# Replacements in a minibinder against a bacterial hemerythrin-like protein

Target, a bacterial hemerythrin-like domain-containing protein: MPIVTWCDEFSVNVEEIDIQHQRMLELVNHLHSAVESCIDKDDLKTLLVDLVEFTRMHFSTEEQLMKKYDYPELAKHHREHRILLQYLGHLVTAVSNGKYPTFYSDYDVSTDWALLHITEHDISLGAFLNSKNVY

Starting minibinder, 81 residues: RLSAESRAIRRAFAALVSAFISEPSDERLDALERAFAEHVDDDEGLIDMASDQAAALEDNEEFREWGREYRRRLERILAAR

The site was a largely helical surface of the target, where I83, Y87, V109 and W113 offered nonpolar contacts alongside the charged R79, E80, R82 and D112. The binder met it mainly with helices 1 and 3 and the start of helix 4.

Every structure and effect on binding described here came from computation, not experiment. Each candidate was built on and compared with the reference, the best design up to that point.

## 1. F63M

Judged against the reference, the F63M candidate's predicted hold was neither firmer nor looser. In helix 4, methionine lay against target R79 and I83 just as phenylalanine had, suggesting that an aromatic ring was dispensable. F63 stayed.

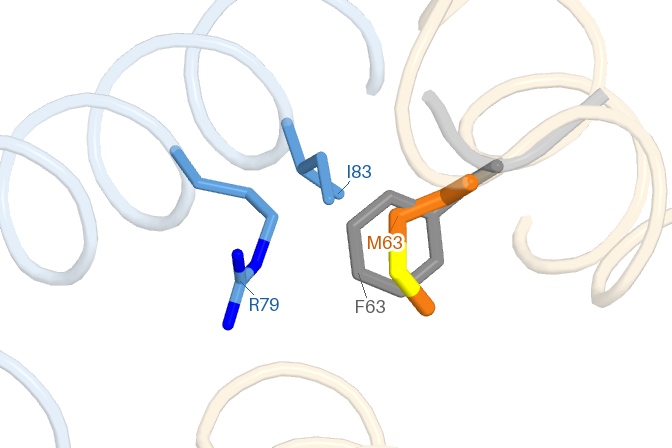
F63M beside target R79 and I83, with the old side chain gray, the new one orange and target residues blue. Dashes in these pictures mark polar contacts in a single prediction; the text counts only contacts that most of the models share.

## 2. I21W

The I21W form was predicted to perform worse than the reference. In helix 1, I21 had touched target E80 and I83 and hydrogen-bonded to R79 through the backbone. Tryptophan left no reliable binding pose, perhaps because its rings could not fit, and was discarded.

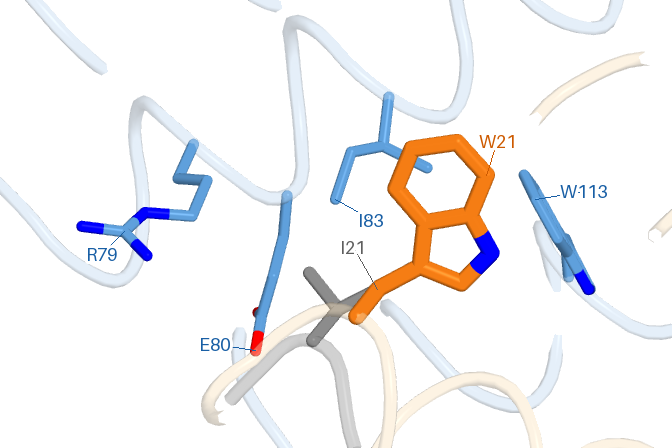
I21W with target R79, E80, I83 and W113.

## 3. A14V

Per the model, A14V probably enhanced recognition of the target. Alanine in helix 1 had only grazed target W113 and L116, whereas valine rested against V109 and W113. Its two extra methyl groups plausibly filled a small hydrophobic gap. This candidate became the reference.

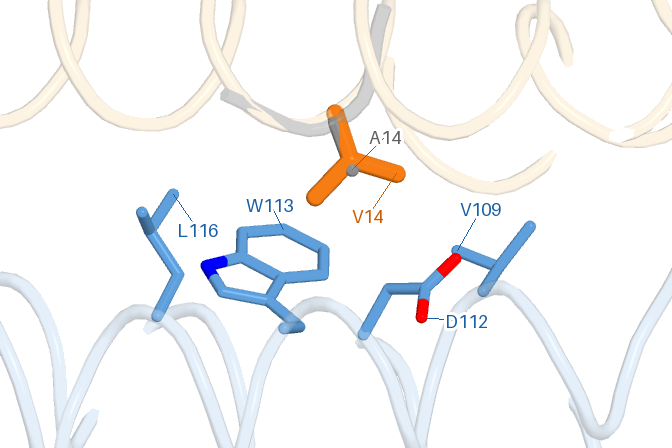
A14V among target V109, D112, W113 and L116.

## 4. M49I

With M49I, the binder's modelled hold tightened, and the replacement was kept. Both side chains reached target V109 from helix 3, while binder D48 gained a contact with target T102. The stiffer, branched isoleucine may have fitted more snugly, though the contacts did not establish this.

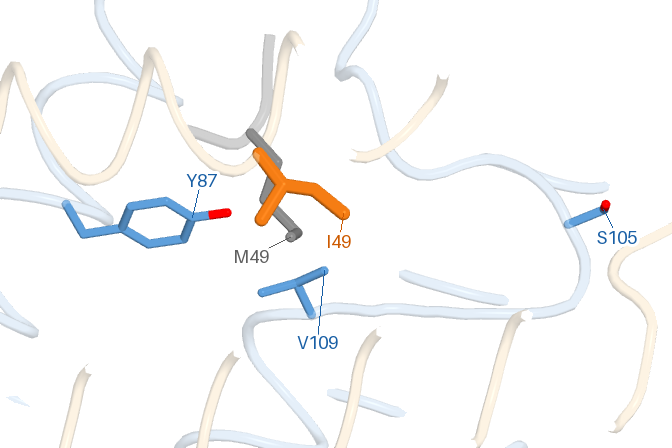
M49I near target Y87, S105 and V109.

## 5. N60D

The N60D candidate's predicted hold was firmer than the reference's. This loop position kept its contact with target I83 and added a salt bridge to target R82, which binder E62 now also paired with. A negative charge of nearly the same shape as asparagine apparently suited this basic patch. D60 was carried forward.

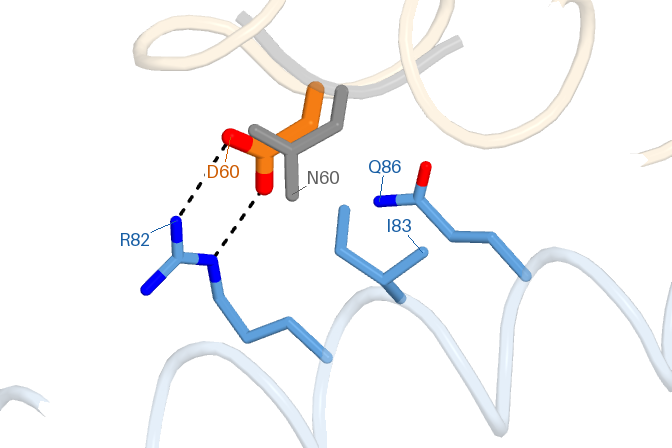
N60D with target R82, I83 and Q86.

## 6. D52L/A55G

The D52L/A55G form performed far worse than the reference in the prediction and was dropped. In helix 3, L52 kept aspartate's contact with target Y87, reached H90 and removed a like charge near D106, but G55 lost alanine's contact with H90. The pose shifted, and binder S22 and E62 stopped lying against target K76 and R79, respectively. Glycine may have weakened the helix, or leucine displaced it; the pair could not separate these causes.

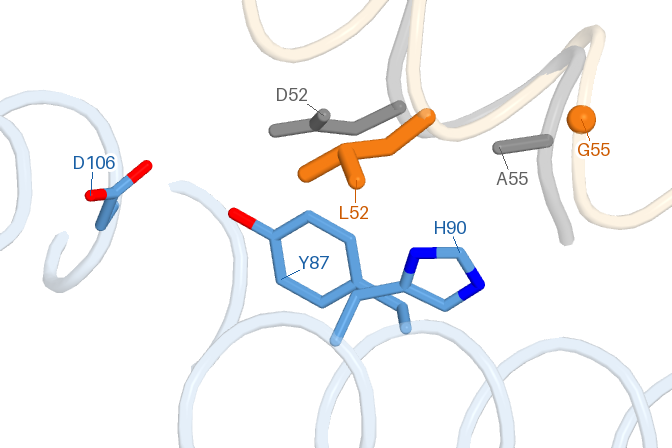
D52L/A55G near target Y87, H90 and D106.

## 7. A55K

Per the model, A55K probably left recognition intact. Lysine touched target H90 as alanine had. Elsewhere, binder L2 and R10 reached target Y107 and binder Q53 reached W113, while binder V14 lost target V109, with no evident net benefit. A55 remained.

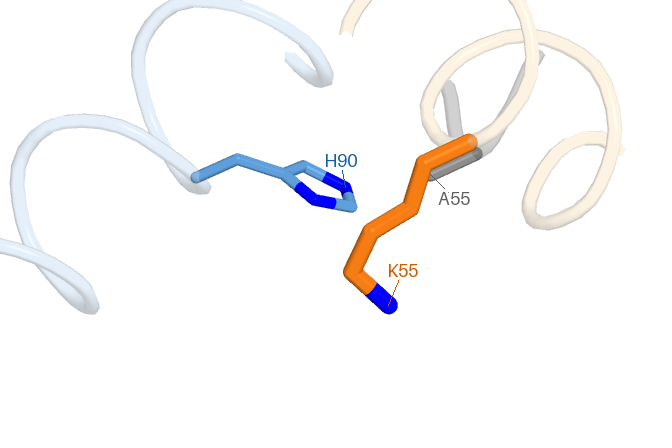
A55K beside target H90.

## 8. S6Q/Q53M

With S6Q/Q53M, the computed hold tightened, and both replacements entered the reference. Neither serine nor glutamine at position 6 of helix 1 made a lasting target contact. In helix 3, Q53 had touched target Y87, while M53 touched both Y87 and W113; binder L2 also gained target Y107. Methionine between aromatic rings was a plausible explanation, but neither replacement was tested alone.

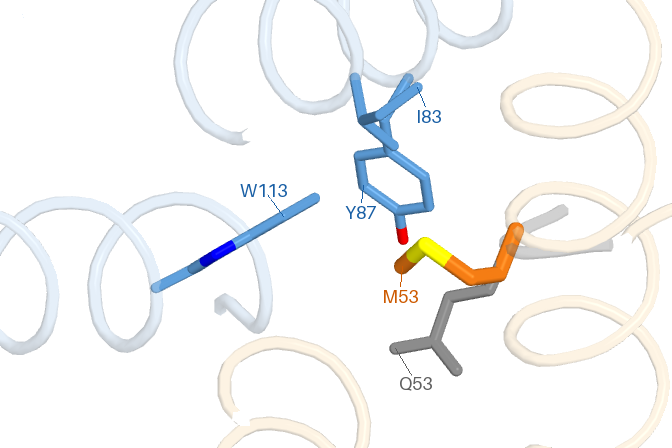
Q53M with target I83, Y87 and W113.

## 9. E62K

Judged against the reference, the E62K candidate's modelled hold was far looser. The helix 4 glutamate had lain along target R79 and formed salt bridges with R79 and R82, whereas lysine merely brushed R82. Reversing the charge presumably turned attraction into repulsion. E62 was retained.

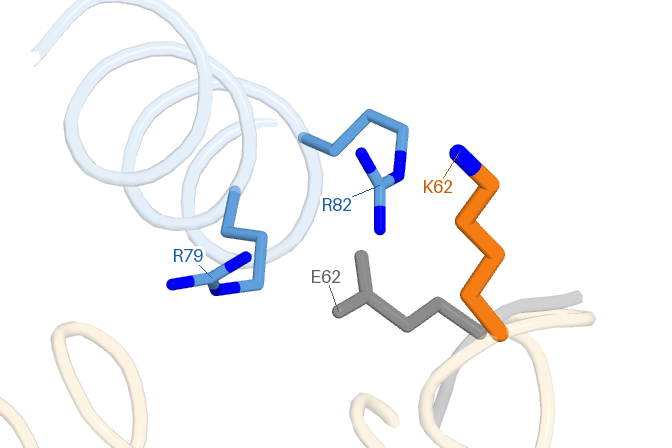
E62K facing target R79 and R82.

## 10. R10H

The R10H form was predicted to perform on a par with the reference and was not adopted. Histidine preserved this helix 1 position's contact with target V109, so arginine's charge seemed unnecessary. Small gains, including binder I49 against target S105, accompanied the loss of contacts with target Y107 and of binder E23's salt bridge to target K76.

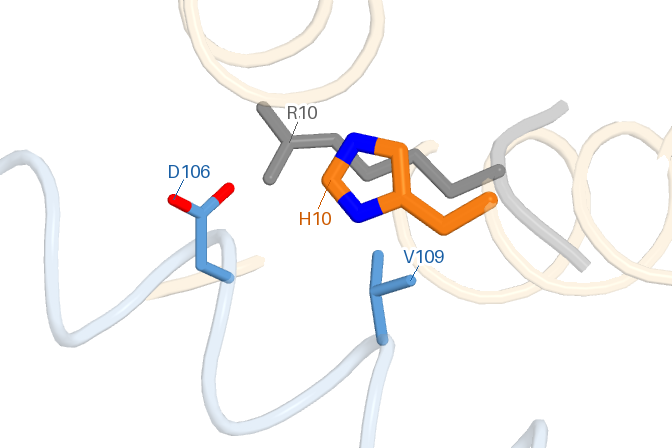
R10H near target D106 and V109.

## 11. A55S

Per the model, A55S probably left recognition unaltered. Serine maintained alanine's contact with target H90, and its hydroxyl brought no apparent advantage. The reference kept alanine.

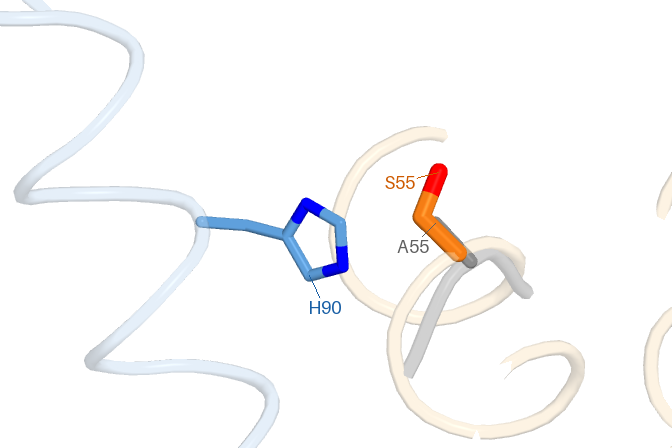
A55S next to target H90.

## 12. F63Q

With F63Q, the predicted hold loosened. Glutamine still met target R79 but lost I83, and neighboring binder E62 lost its contact and salt bridge with R79. Since methionine had been tolerated, the polar amide was the likelier problem than the missing ring. The replacement was discarded.

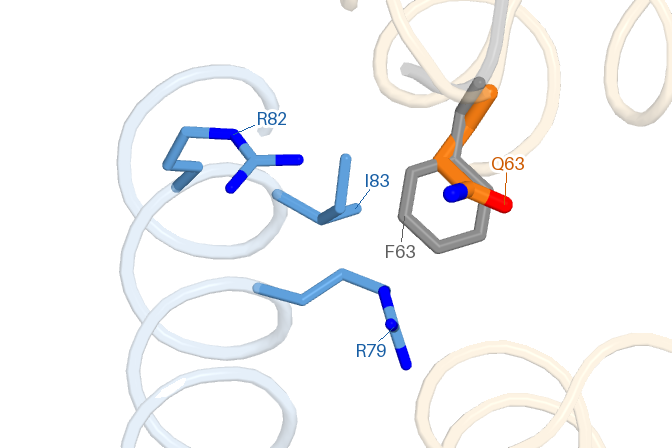
F63Q with target R79, R82 and I83.

## 13. D52S

The D52S candidate's computed hold was neither firmer nor looser than the reference's. Serine touched target Y87 as aspartate had, although binder L2 and R7 lost target Y107. The charge at position 52 seemed to matter little overall, and D52 stayed.

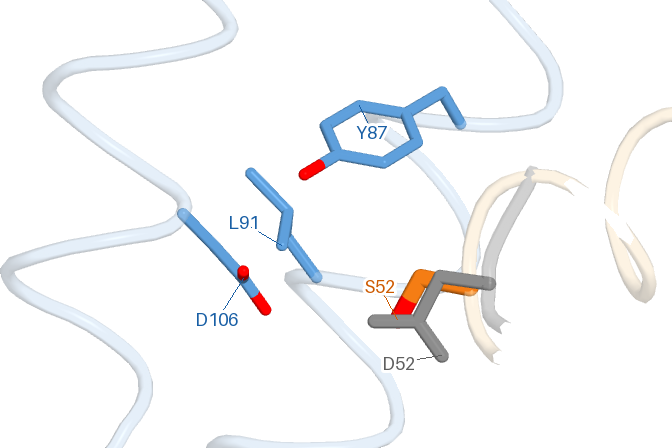
D52S near target Y87, L91 and D106.

## 14. V14F

The V14F form performed worse than the reference in the model and was set aside. Phenylalanine touched target V109 and W113, where valine by then touched only W113. Helix 1 gained a salt bridge to target D108 and a hydrogen bond to H121, but the binder lost contacts with target Y107 and K76. The ring may have overfilled a space that suited valine, unsettling the helix.

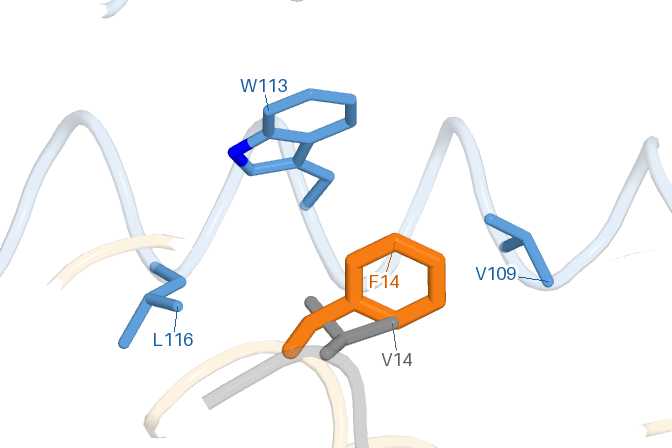
V14F among target V109, W113 and L116.

## 15. F63S

Per the model, F63S probably impaired recognition, so F63 remained. Serine scarcely reached target R79 and I83, and binder E62 no longer lay along R79. Binder R11 came closer to target D112, but this apparently could not make up for the lost nonpolar bulk.

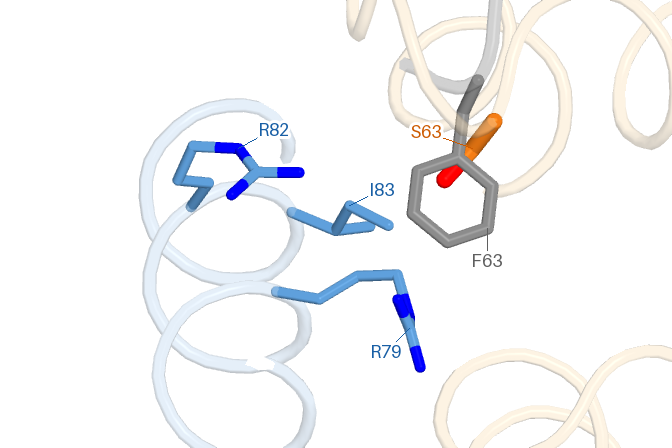
F63S with target R79, R82 and I83.

## 16. A55K

With A55K, now on the reference containing S6Q/Q53M, the predicted hold was again unchanged. Lysine, like alanine and serine, touched target H90, suggesting a position with room to spare. It was not adopted.

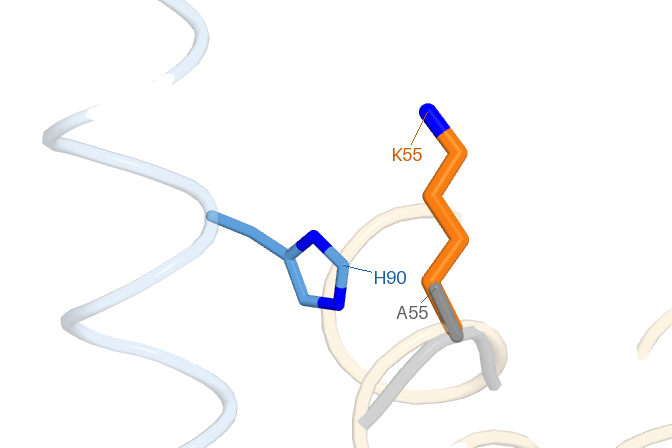
A55K alongside target H90.

## 17. A56M

Judged against the reference, the A56M candidate's modelled hold was far looser. Alanine in helix 3 had sat against target Q86 and Y87; methionine reached I83, Y87 and W113. Binder D60 gained contacts with target R82 and Q86, but binder A55 lost target H90 and binder L57 lost I83. The longer side chain probably wedged the helix out of its close fit. A56 was retained.

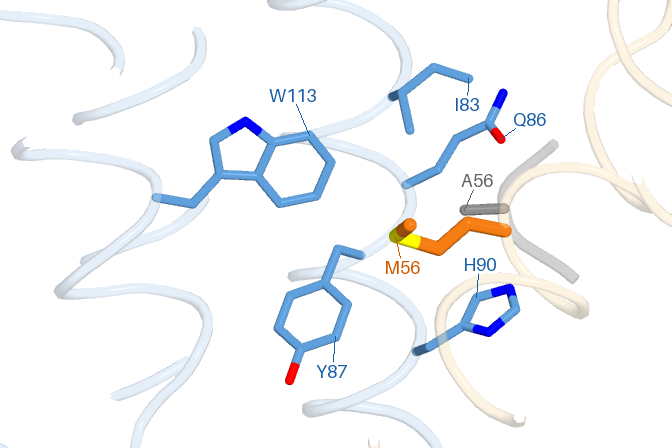
A56M among target I83, Q86, Y87, H90 and W113.

## 18. F63L

The F63L form was predicted to perform on a par with the reference. Leucine preserved phenylalanine's contacts with target R79 and I83. With methionine also tolerated, and glutamine and serine not, the position appeared to need a sizable hydrophobic side chain. The reference was unchanged.

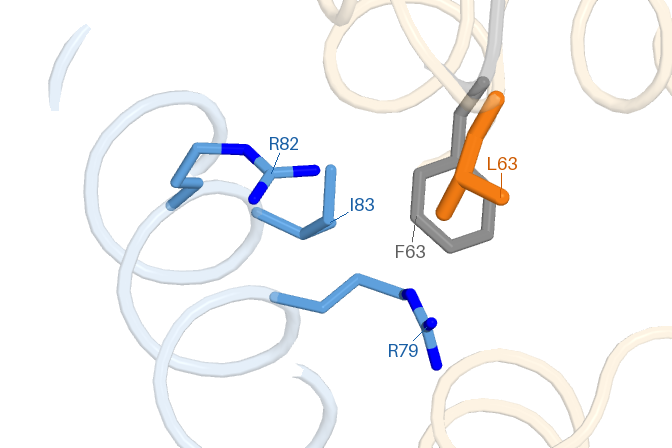
F63L with target R79, R82 and I83.

## 19. R11L

Per the model, R11L probably left recognition intact. In helix 1, leucine exchanged arginine's salt bridge to target D112 for simple contact. Binder R10 gained a salt bridge to target D108 and binder D48 a hydrogen bond to T102, perhaps compensating, while contacts with target Y107 and binder D59's hydrogen bond to H90 disappeared. R11 stayed.

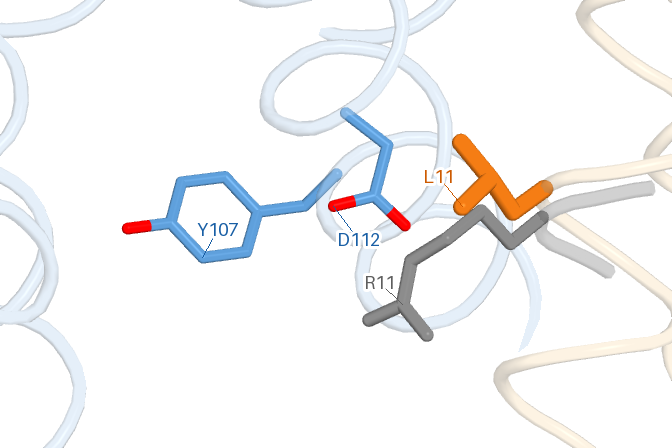
R11L near target Y107 and D112.

## The resulting design and what the target favored

The best design was candidate 8, carrying S6Q/A14V/M49I/Q53M/N60D. It was predicted to bind far better than the starting minibinder, with a confidently modelled interface.

Final sequence: RLSAEQRAIRRAFVALVSAFISEPSDERLDALERAFAEHVDDDEGLIDIASDMAAALEDDEEFREWGREYRRRLERILAAR

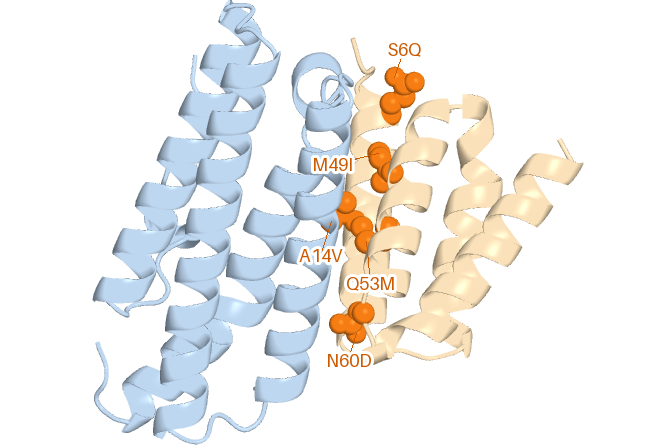
The final complex, with the target pale blue, the binder pale orange and side chains differing from the start as orange spheres.

The predictions favored closely fitted hydrophobic side chains over target I83, Y87, V109 and W113. On the binder, these were valine at 14, isoleucine at 21 and 49, alanine at 56, and phenylalanine, leucine or methionine at 63. Methionine at 53 fitted this pattern, although its benefit was seen only together with S6Q. Opposite target R79 and R82, the predictions favored acidic side chains, with aspartate at binder position 60 and glutamate at 62.

Binder positions 10, 11, 52 and 55 tolerated the single replacements tried, without predicted gain. The changes to avoid, by the same predictions, were excess bulk at 14, 21 or 56, a positive charge at 62, a polar side chain at 63, and the D52L/A55G pair.